# Designing a minibinder against an SCP domain-containing protein

The target was an SCP domain-containing protein from Brachycera.

Target sequence: MSAQEFGREVLNAHNTYRALHDAKPLTLSPKLNQLATQWAQHLLATNSMQHRQNSGYGENIYMASGGNLSGTDAVRSWYNEINQYNWQRPSFQMNTGHFTQVVWKNSTELGVGFAKRGNTMFVVCNYNPPGNYNNMYRENVSPRRH

Starting binder sequence: MRVLDILRAVAGPRRPERVIMAYLRGDPPFITIYYLLDGRWYRARAIVDDEVRVLSIEPYEPD

Predicted complex (target, then binder):
């Protein structure tokens, strides 16, 4: 699968979930795609899990080894944290931070990168503006509409 | 943190057939690990800084 096809599939998965939460669709950014790809390649080369430092963008990271490897599985894994989100106290939670970034209303641009070798794949998404600002969860994370 | 060090902390010397990791930016950084071992899925949660500090491991039923 080409990088363009992979990026489109990840974007479409984001925008499907975002529509359920009254968030406008994201658009791909070539600059952010390049950043995400460089980081995914770094994580693969070092076989490590680590956020890029000082980028100024939001970031979700996923790694899978074994089985079928897909970008839509990455987005689903991030989104499924919704089952742990405390709707009565909208705030940052360590176990839901990927979900809240996926559906963050004020994010408008998405970067998608992946790196794969054998049965291992890393997926990196970058978001601009970044999500997960304290005190902004009520406005940016709406309940699911079905 | 190295993937192999994370796996050793949650699964010990056994080698899972499948591994999924979701890494969250934070201070300290947080990671969720899903792994398939002997036909059963587990979900582990850990803090990852200079070392891996496992917070929980529990059986997991994928949906």
């Amino acid at each position: 699968m080409s990088a363009q096809e992979f990026g489109r599939e990840v974007l479409n998965a984001h925008n499907t979930y975002r529509a359920l939460h009254d968030a406008k669709p994201l658009t791909l950014s070539p600059k952010l795609n390049q950043l995400a790809t460089q980081w995914a390649q770094h994580l693969l080369a070092t076989n490590s899990m680590q956020h890029r430092q000082n980028s100024g963008y939001g970031e979700n990271i996923y790694m899978a080894s074994g089985g079928n490897l897909s970008g839509t599985d990455a987005v689903r894994s991030w989104y499924n944290e919704i089952n742990q989100y405390n709707w009565q106290r909208p705030s940052f939670q360590m176990n839901t931070g990927h979900f809240t970034q996926v559906v963050w209303k004020n994010s408008t641009e998405l970067g998608v990168g992946f790196a794969k070798r054998g049965n291992t794949m890393f997926v990196v998404c970058n978001y601009n503006p970044p999500g997960n600002y304290n005190n902004m969860y009520r406005e940016n994370v709406s309940p699911r509409r079905h | 943190m190295r993937v192999l060090d994370i796996l050793r902390a949650v699964a010990g010397p056994r080698r899972p057939e499948r591994v999924i990791m979701a890494y969250l930016r934070g201070d300290p950084p947080f990671i969720t690990i899903y792994y398939l071992l002997d036909g059963r899925w587990y979900r582990a949660r850990a803090i990852v800084d200079d070392e891996v500090r496992v917070l929980s491991i529990e059986p997991y039923e994928p949906d």

Every structure and binding outcome described here came from computation, not from experiment.

## The first strand and its surroundings

The first variant combined Glu17Trp and Leu24Phe, and it was predicted to bind far worse than the starting design. Both mutations lay in the binder's first strand. Position 17 only grazed the target's Ser65 and Gly66 with either side chain. Leu24 had nestled against the target's Phe92, Met94, Gly97 and His98, and phenylalanine lost the contact with Met94. A rigid ring may have fitted this patch less well than a branched side chain, although the tryptophan could have shared the blame. The starting design remained the reference, the best design so far and the basis for the next variant.

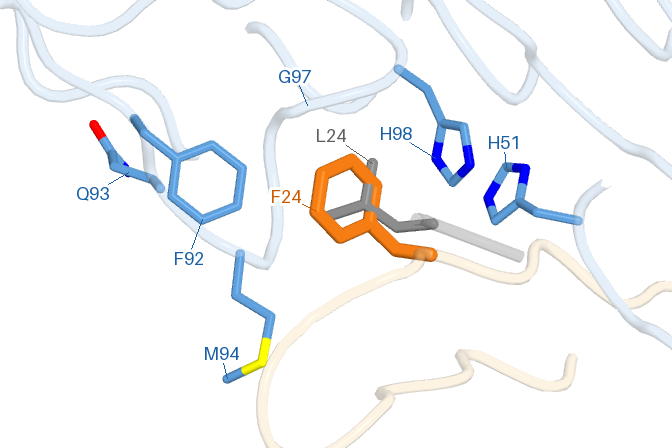
Leu24Phe, with the old side chain in gray, the new one in orange, and target residues including Phe92, Met94 and His98 in blue. Only one of the repeated predictions is pictured each time, with dashes for its possible hydrogen bonds; only those that persist from model to model count as bonds in the text.

With Ala22Asn, in the same strand, the design was predicted to bind far better. Alanine had scarcely reached the target's Ile61, Trp78 and His98. Asparagine hydrogen-bonded to the target's Ser77 and Trp78 and also rested against that tryptophan. Its short amide side chain probably helped by filling unused space while meeting polar partners there. This variant became the reference.

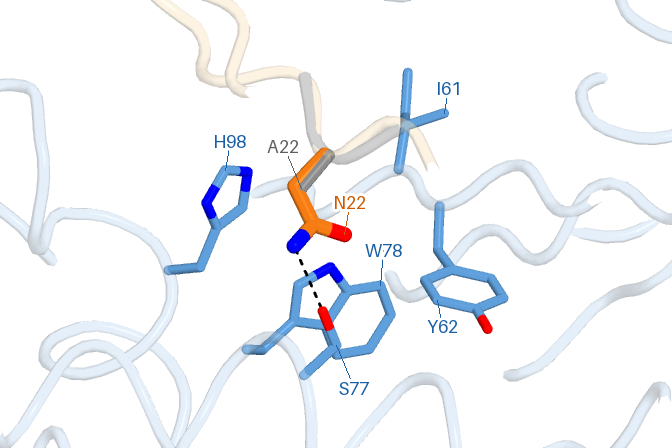
Ala22Asn beside the target's Ile61, Ser77, Trp78 and His98.

## The third and fourth strands

Arg45Tyr, in the binder's third strand, was predicted to bind better. Arginine had formed a hydrogen bond with the target's Gln84, whereas tyrosine lay against the target's Asn95. A hydrogen bond from a long, flexible side chain can be worth little when water competes for it, so the broad face of a ring may have been more useful here. Tyr45 joined Asn22 in the reference.

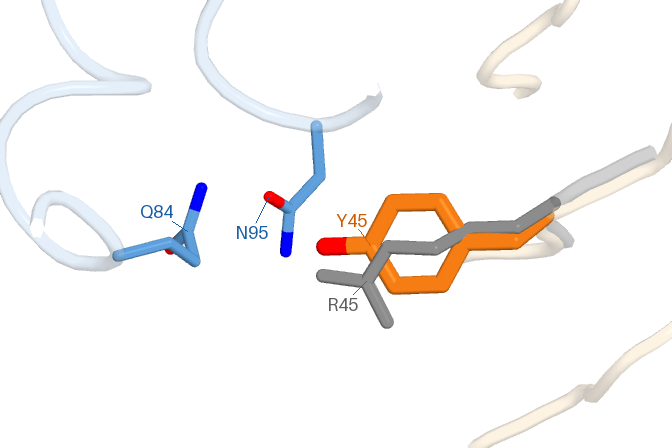
Arg45Tyr with the target's Gln84 and Asn95.

Predicted binding was about the same after Ile57Val, in the fourth strand. Neither side chain made a lasting contact with the target, which probably explained why trimming it mattered so little. The mutation was not kept.

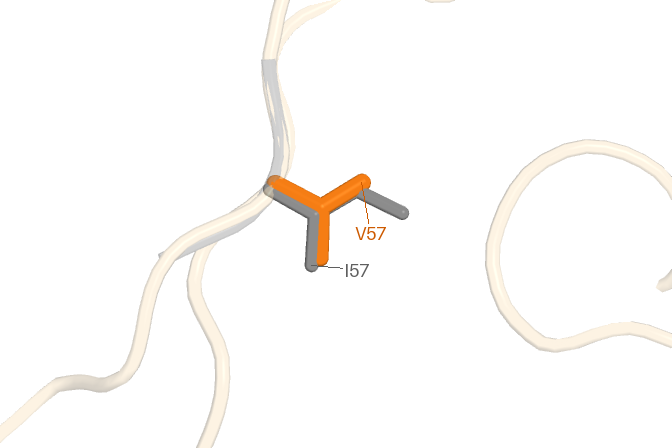
Ile57Val, with no target residue near enough to be shown.

## The strand pairing between binder and target

Tyr23Asn, in the first strand, also left predicted binding essentially unchanged. Tyrosine had leaned on the target's Met49, Gln50, His51 and Ile61, and asparagine retained all but Gln50. The backbone hydrogen bonds to the target's Ile61, His51 and His98 survived, suggesting that this position worked largely through its main chain. Contacts appeared elsewhere, including one between the binder's Ile47 and the target's Met94, but brought no net gain. The reference kept Tyr23.

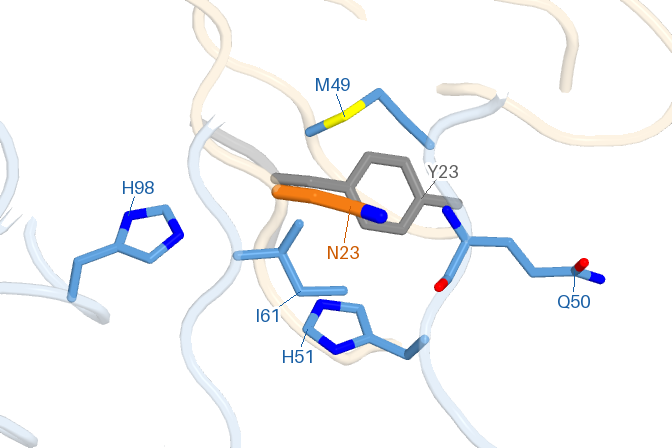
Tyr23Asn among the target's Met49, Gln50, His51, Ile61 and His98.

The Arg18Asn variant was predicted to bind about as well as the reference. Near the start of the first strand, arginine had lain across the target's Gly66 and Gly67, while the shorter asparagine reached only Gly66. Neither the positive charge nor the extra length seemed essential against this glycine loop. Arg18 stayed.

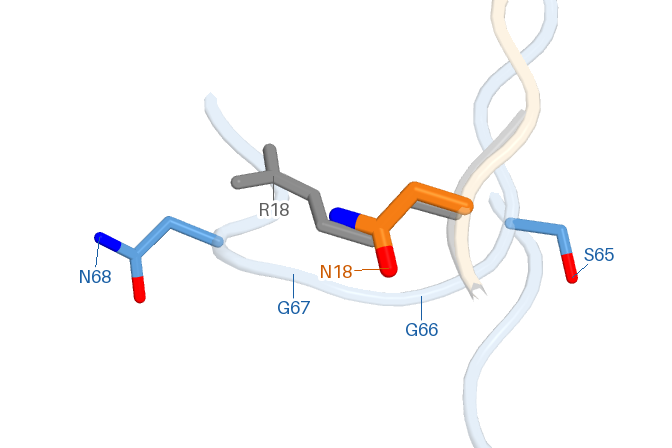
Arg18Asn next to the target's Ser65, Gly66, Gly67 and Asn68.

Met21Phe and Phe30Glu together gave a variant predicted to bind far worse. At position 21, phenylalanine preserved methionine's packing against the target's Met49 and Met63, along with the backbone pairing to Met63. In the second strand, Phe30 had covered the target's Met94 and Asn95, but glutamate touched only Met94. The binder's Asn22 and Leu24 also lost their packing against the target's Trp78 and Met94, respectively. A charge beside a nonpolar patch may have been costly, or the ring at position 21 may have shifted the strand. The two effects could not be separated, and both mutations were dropped.

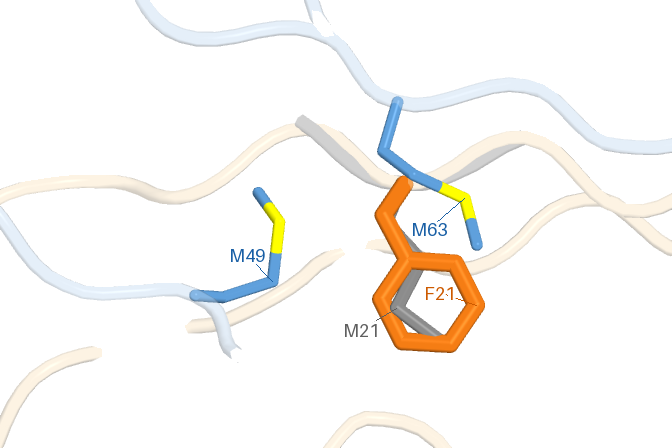
Met21Phe against the target's Met49 and Met63.

## The loops, chain ends and helix

The next variant carried Gly26Ser and Asp63Gln and was predicted to bind better. In the loop after the first strand, Gly26 had made no stable target contact, and serine only brushed the target's Phe92. At the binder's C-terminus, Asp63 had lightly touched the target's Arg76 and Asn80, whereas Gln63 hydrogen-bonded to Arg76 through its backbone. The backbone of the binder's Leu24 also gained a hydrogen bond to the target's His51. Because these new bonds used main-chain atoms, the benefit may have come from a small adjustment in how the binder sat, but neither mutation could be credited alone. Both entered the reference.

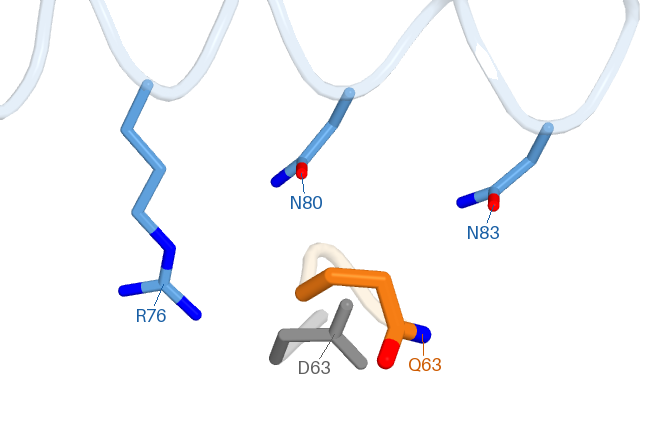
Asp63Gln near the target's Arg76, Asn80 and Asn83.

At the N-terminus, Met1Trp with Val3His was predicted to bind worse. Position 1 kept its backbone pairing with the target's Met49, as did position 3 with the target's Asn47. Val3, in the binder's helix, had also fitted among the target's Asn47, Ser48, Met49, Met63 and Phe122, and histidine lost Ser48 and Met49. The bond from the binder's Gln63 to the target's Arg76 disappeared too. A larger, more polar ring plausibly suited this partly hydrophobic site less well, though Trp1 may have contributed. Neither mutation was retained.

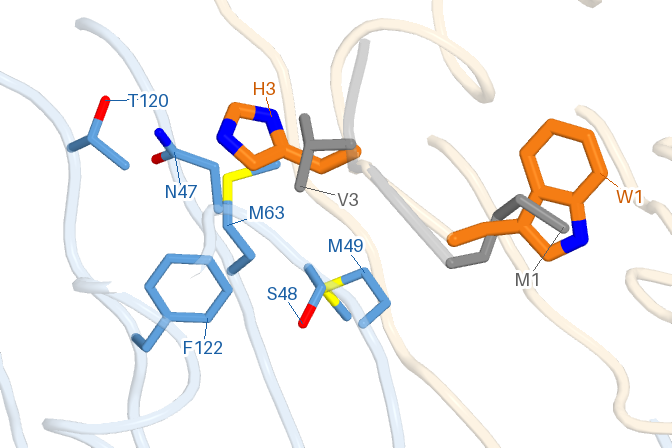
Val3His and Met1Trp with target residues including Asn47, Ser48, Met49, Met63 and Phe122.

Pairing Leu7Ile with the reversion Tyr45Arg led to worse predicted binding. Position 7, in the helix, had no persistent target contact in either form. Arginine at position 45 recovered its hydrogen bond to the target's Gln84 but gave up the packing on Asn95, and the binder's Gln63 again let go of the target's Arg76. Since Arg45Tyr alone had helped, the reversion was the likelier cause. The reference was unchanged.

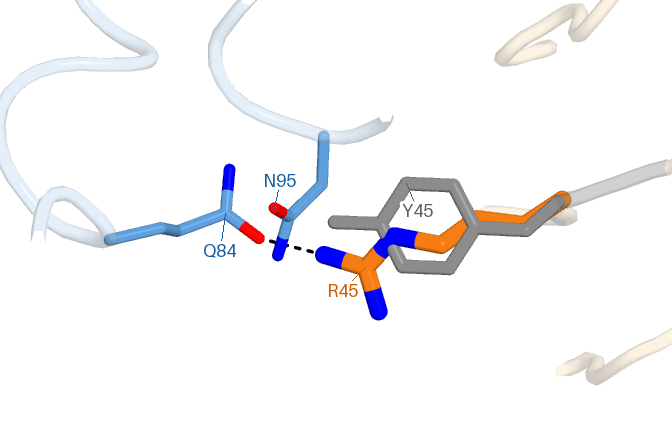
Tyr45Arg with the target's Gln84 and Asn95.

## Around the target's Tyr62, Met63 and Asn47

A variant with Arg18Thr and Ile20Asn, both in the first strand, was predicted to bind worse. Threonine only skimmed the target's Ser65, Gly66 and Gly67, where arginine had rested on the glycines. Ile20 had packed against the target's Tyr62, and asparagine kept that contact and added a hydrogen bond to it. The binder's Asn22 even gained packing against the target's His98, so the contacts did not readily explain the result. Losing nonpolar surface against the tyrosine, or loosening the hold on the glycine loop, may have outweighed these gains. Both mutations were discarded.

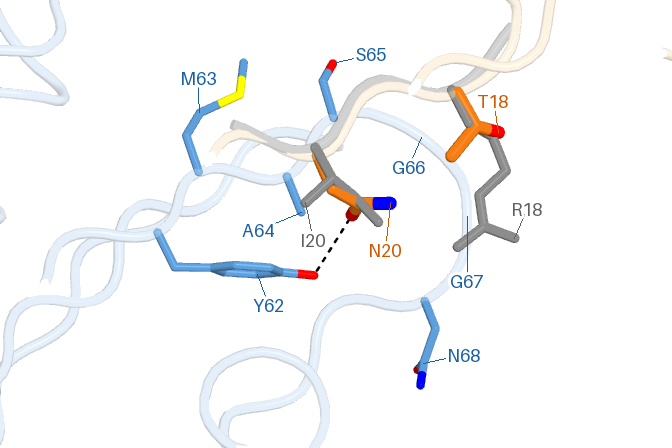
Ile20Asn and Arg18Thr along the target segment from Tyr62 to Asn68.

When Val3Gln was combined with Tyr45Ser, the design was predicted to bind worse. Glutamine added a side-chain hydrogen bond to the target's Asn47 but lost valine's packing against Ser48, Met49 and Phe122. Serine no longer reached the target's Asn95, and the bond between the binder's Gln63 and the target's Arg76 was absent. Both mutated sites had surrendered packing, so either could have been responsible. The reference kept Val3 and Tyr45.

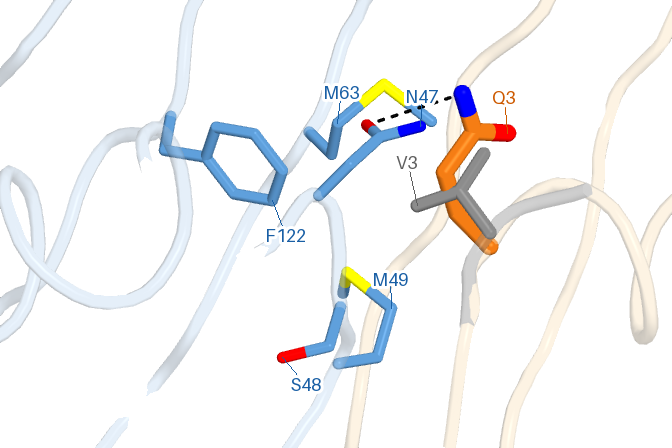
Val3Gln among the target's Asn47, Ser48, Met49, Met63 and Phe122.

Val19Leu made no appreciable difference to predicted binding. This first-strand position paired with the backbone of the target's Ser65 before and after the mutation, and leucine additionally reached the target's Met63. The extra contact apparently added little, and the mutation was not adopted.

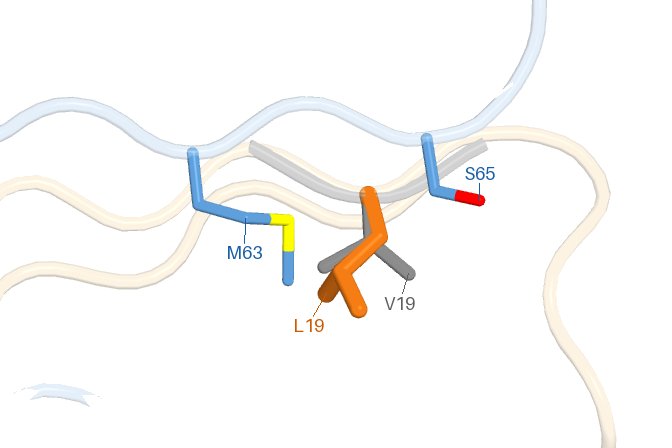
Val19Leu beside the target's Met63 and Ser65.

Arg2Leu, in the N-terminal loop, was predicted to bind much like the reference. Both side chains made only glancing contact with the target's Thr46, Asn47 and Ser48, so exchanging a charge for a hydrophobic group probably had little to act on. Arg2 remained.

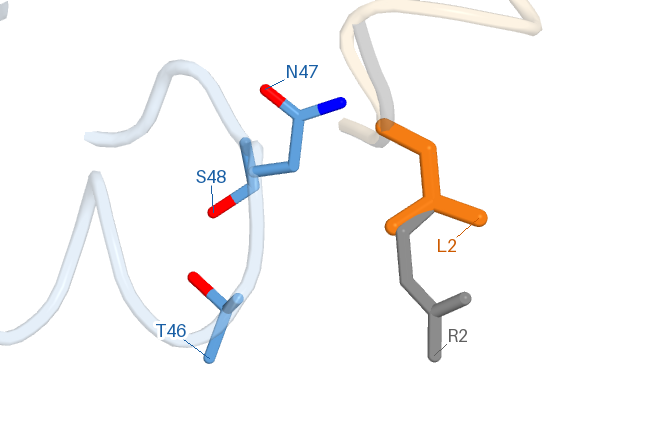
Arg2Leu near the target's Thr46, Asn47 and Ser48.

With Leu4Glu, in the helix, predicted binding again held level. Leucine had just grazed the target's Asn47, and glutamate made no consistent target contact. Unlike its neighbor Val3, this residue appeared to lie outside the working interface. The mutation was left behind.

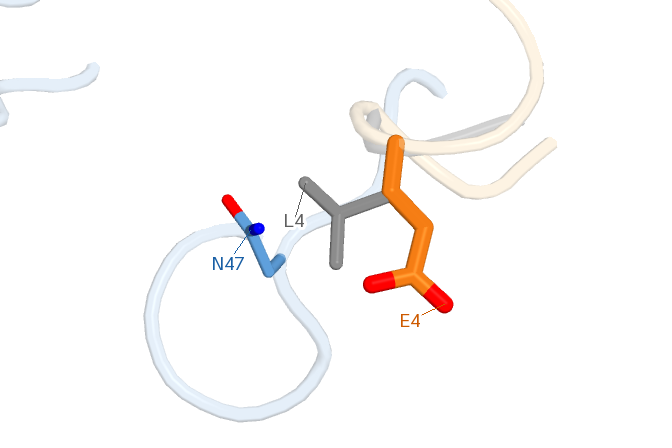
Leu4Glu with the target's Asn47.

## Around the target's His51 and Met94

Arg25Trp, just past the first strand, was predicted to bind about the same. Arginine had formed a salt bridge with the target's Glu59 and a hydrogen bond to the backbone of the target's Arg52. Tryptophan lost both but preserved the packing and backbone hydrogen bond with the target's His51, while the binder's Leu24 lost its own bond to that histidine. Charged groups pay a price for shedding water, which may explain why the salt bridge seemed dispensable. The reference retained Arg25.

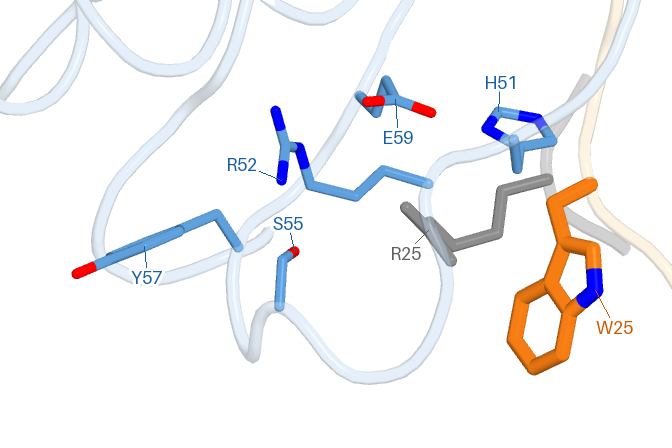
Arg25Trp with target residues including His51, Arg52 and Glu59.

For Leu24Lys together with Phe30Met, predicted binding was far worse. Lysine hydrogen-bonded to the backbone of the target's Met94 and touched Asn95, but it lost leucine's packing against Phe92 and Gly97 and the backbone hydrogen bond to His98. Methionine at position 30 kept contact with the target's Met94 but not Asn95, and the binder's Gln63 lost its bond to the target's Arg76. Placing a charge in a largely nonpolar patch while removing a nearby ring was a plausible cause, though the share of each was unknown. Neither mutation was carried forward.

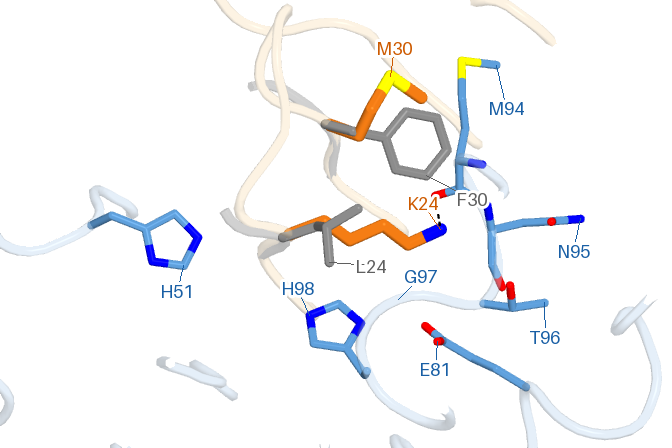
Leu24Lys and Phe30Met with target residues including His51, Met94, Asn95, Gly97 and His98.

Leu24His, made alone, was predicted to bind worse. Histidine maintained the backbone hydrogen bonds to the target's His51 and His98, still lay against Gly97 and His98, and gained a hydrogen bond to Asn132. However, it no longer packed against the target's Phe92 or Met94. Of the residues tried at position 24, only leucine engaged both of these hydrophobic side chains, which probably accounted for its advantage. Leu24 stayed in the reference.

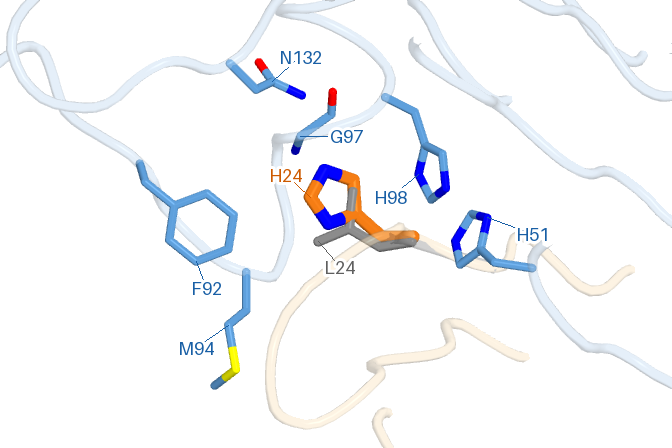
Leu24His among target residues including Phe92, Met94, His98 and Asn132.

## The interface as a whole

The best design overall carried Ala22Asn, Gly26Ser, Arg45Tyr and Asp63Gln. It was predicted to bind far better than the starting design, and its interface was modelled with confidence.

Final binder sequence: MRVLDILRAVAGPRRPERVIMNYLRSDPPFITIYYLLDGRWYRAYAIVDDEVRVLSIEPYEPQ

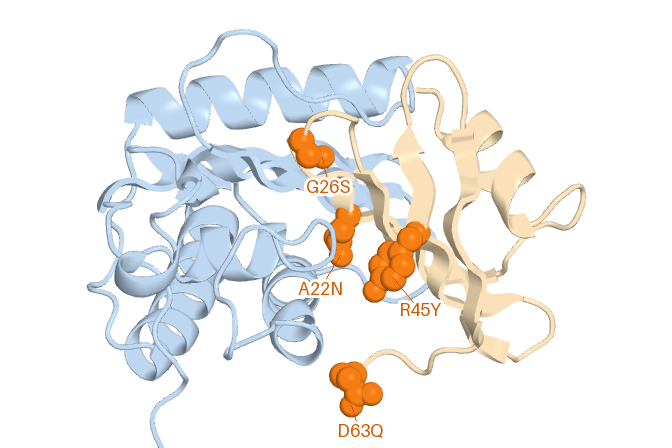
The final complex, with the target in pale blue, the binder in pale orange, and the side chains that differ from the start as orange spheres.

The predictions favored a binder whose first strand paired with the target through its backbone, with positions 19, 21 and 23 meeting the target's Ser65, Met63 and Ile61. On this framework, the clearest side-chain preferences came from single mutations. These were a small amide at position 22 for the target's Ser77 and Trp78, leucine at 24 for Phe92 and Met94, and tyrosine at 45 for Asn95. Paired mutations gave less certain support to compact, nonpolar Val3, hydrophobic Ile20 and Met21, aromatic Phe30, and the combination of Ser26 with Gln63 in the binder.

Binder positions 2, 4, 18, 19, 23, 25 and 57 each tolerated a single substitution without a predicted gain. The predictions disfavored variants that put a charge at position 24 or 30, a ring at 24, or a polar side chain at 3 or 20. New side-chain hydrogen bonds were favored where they came with added packing, as at position 22, and did not rescue variants that gave up hydrophobic contact to make them.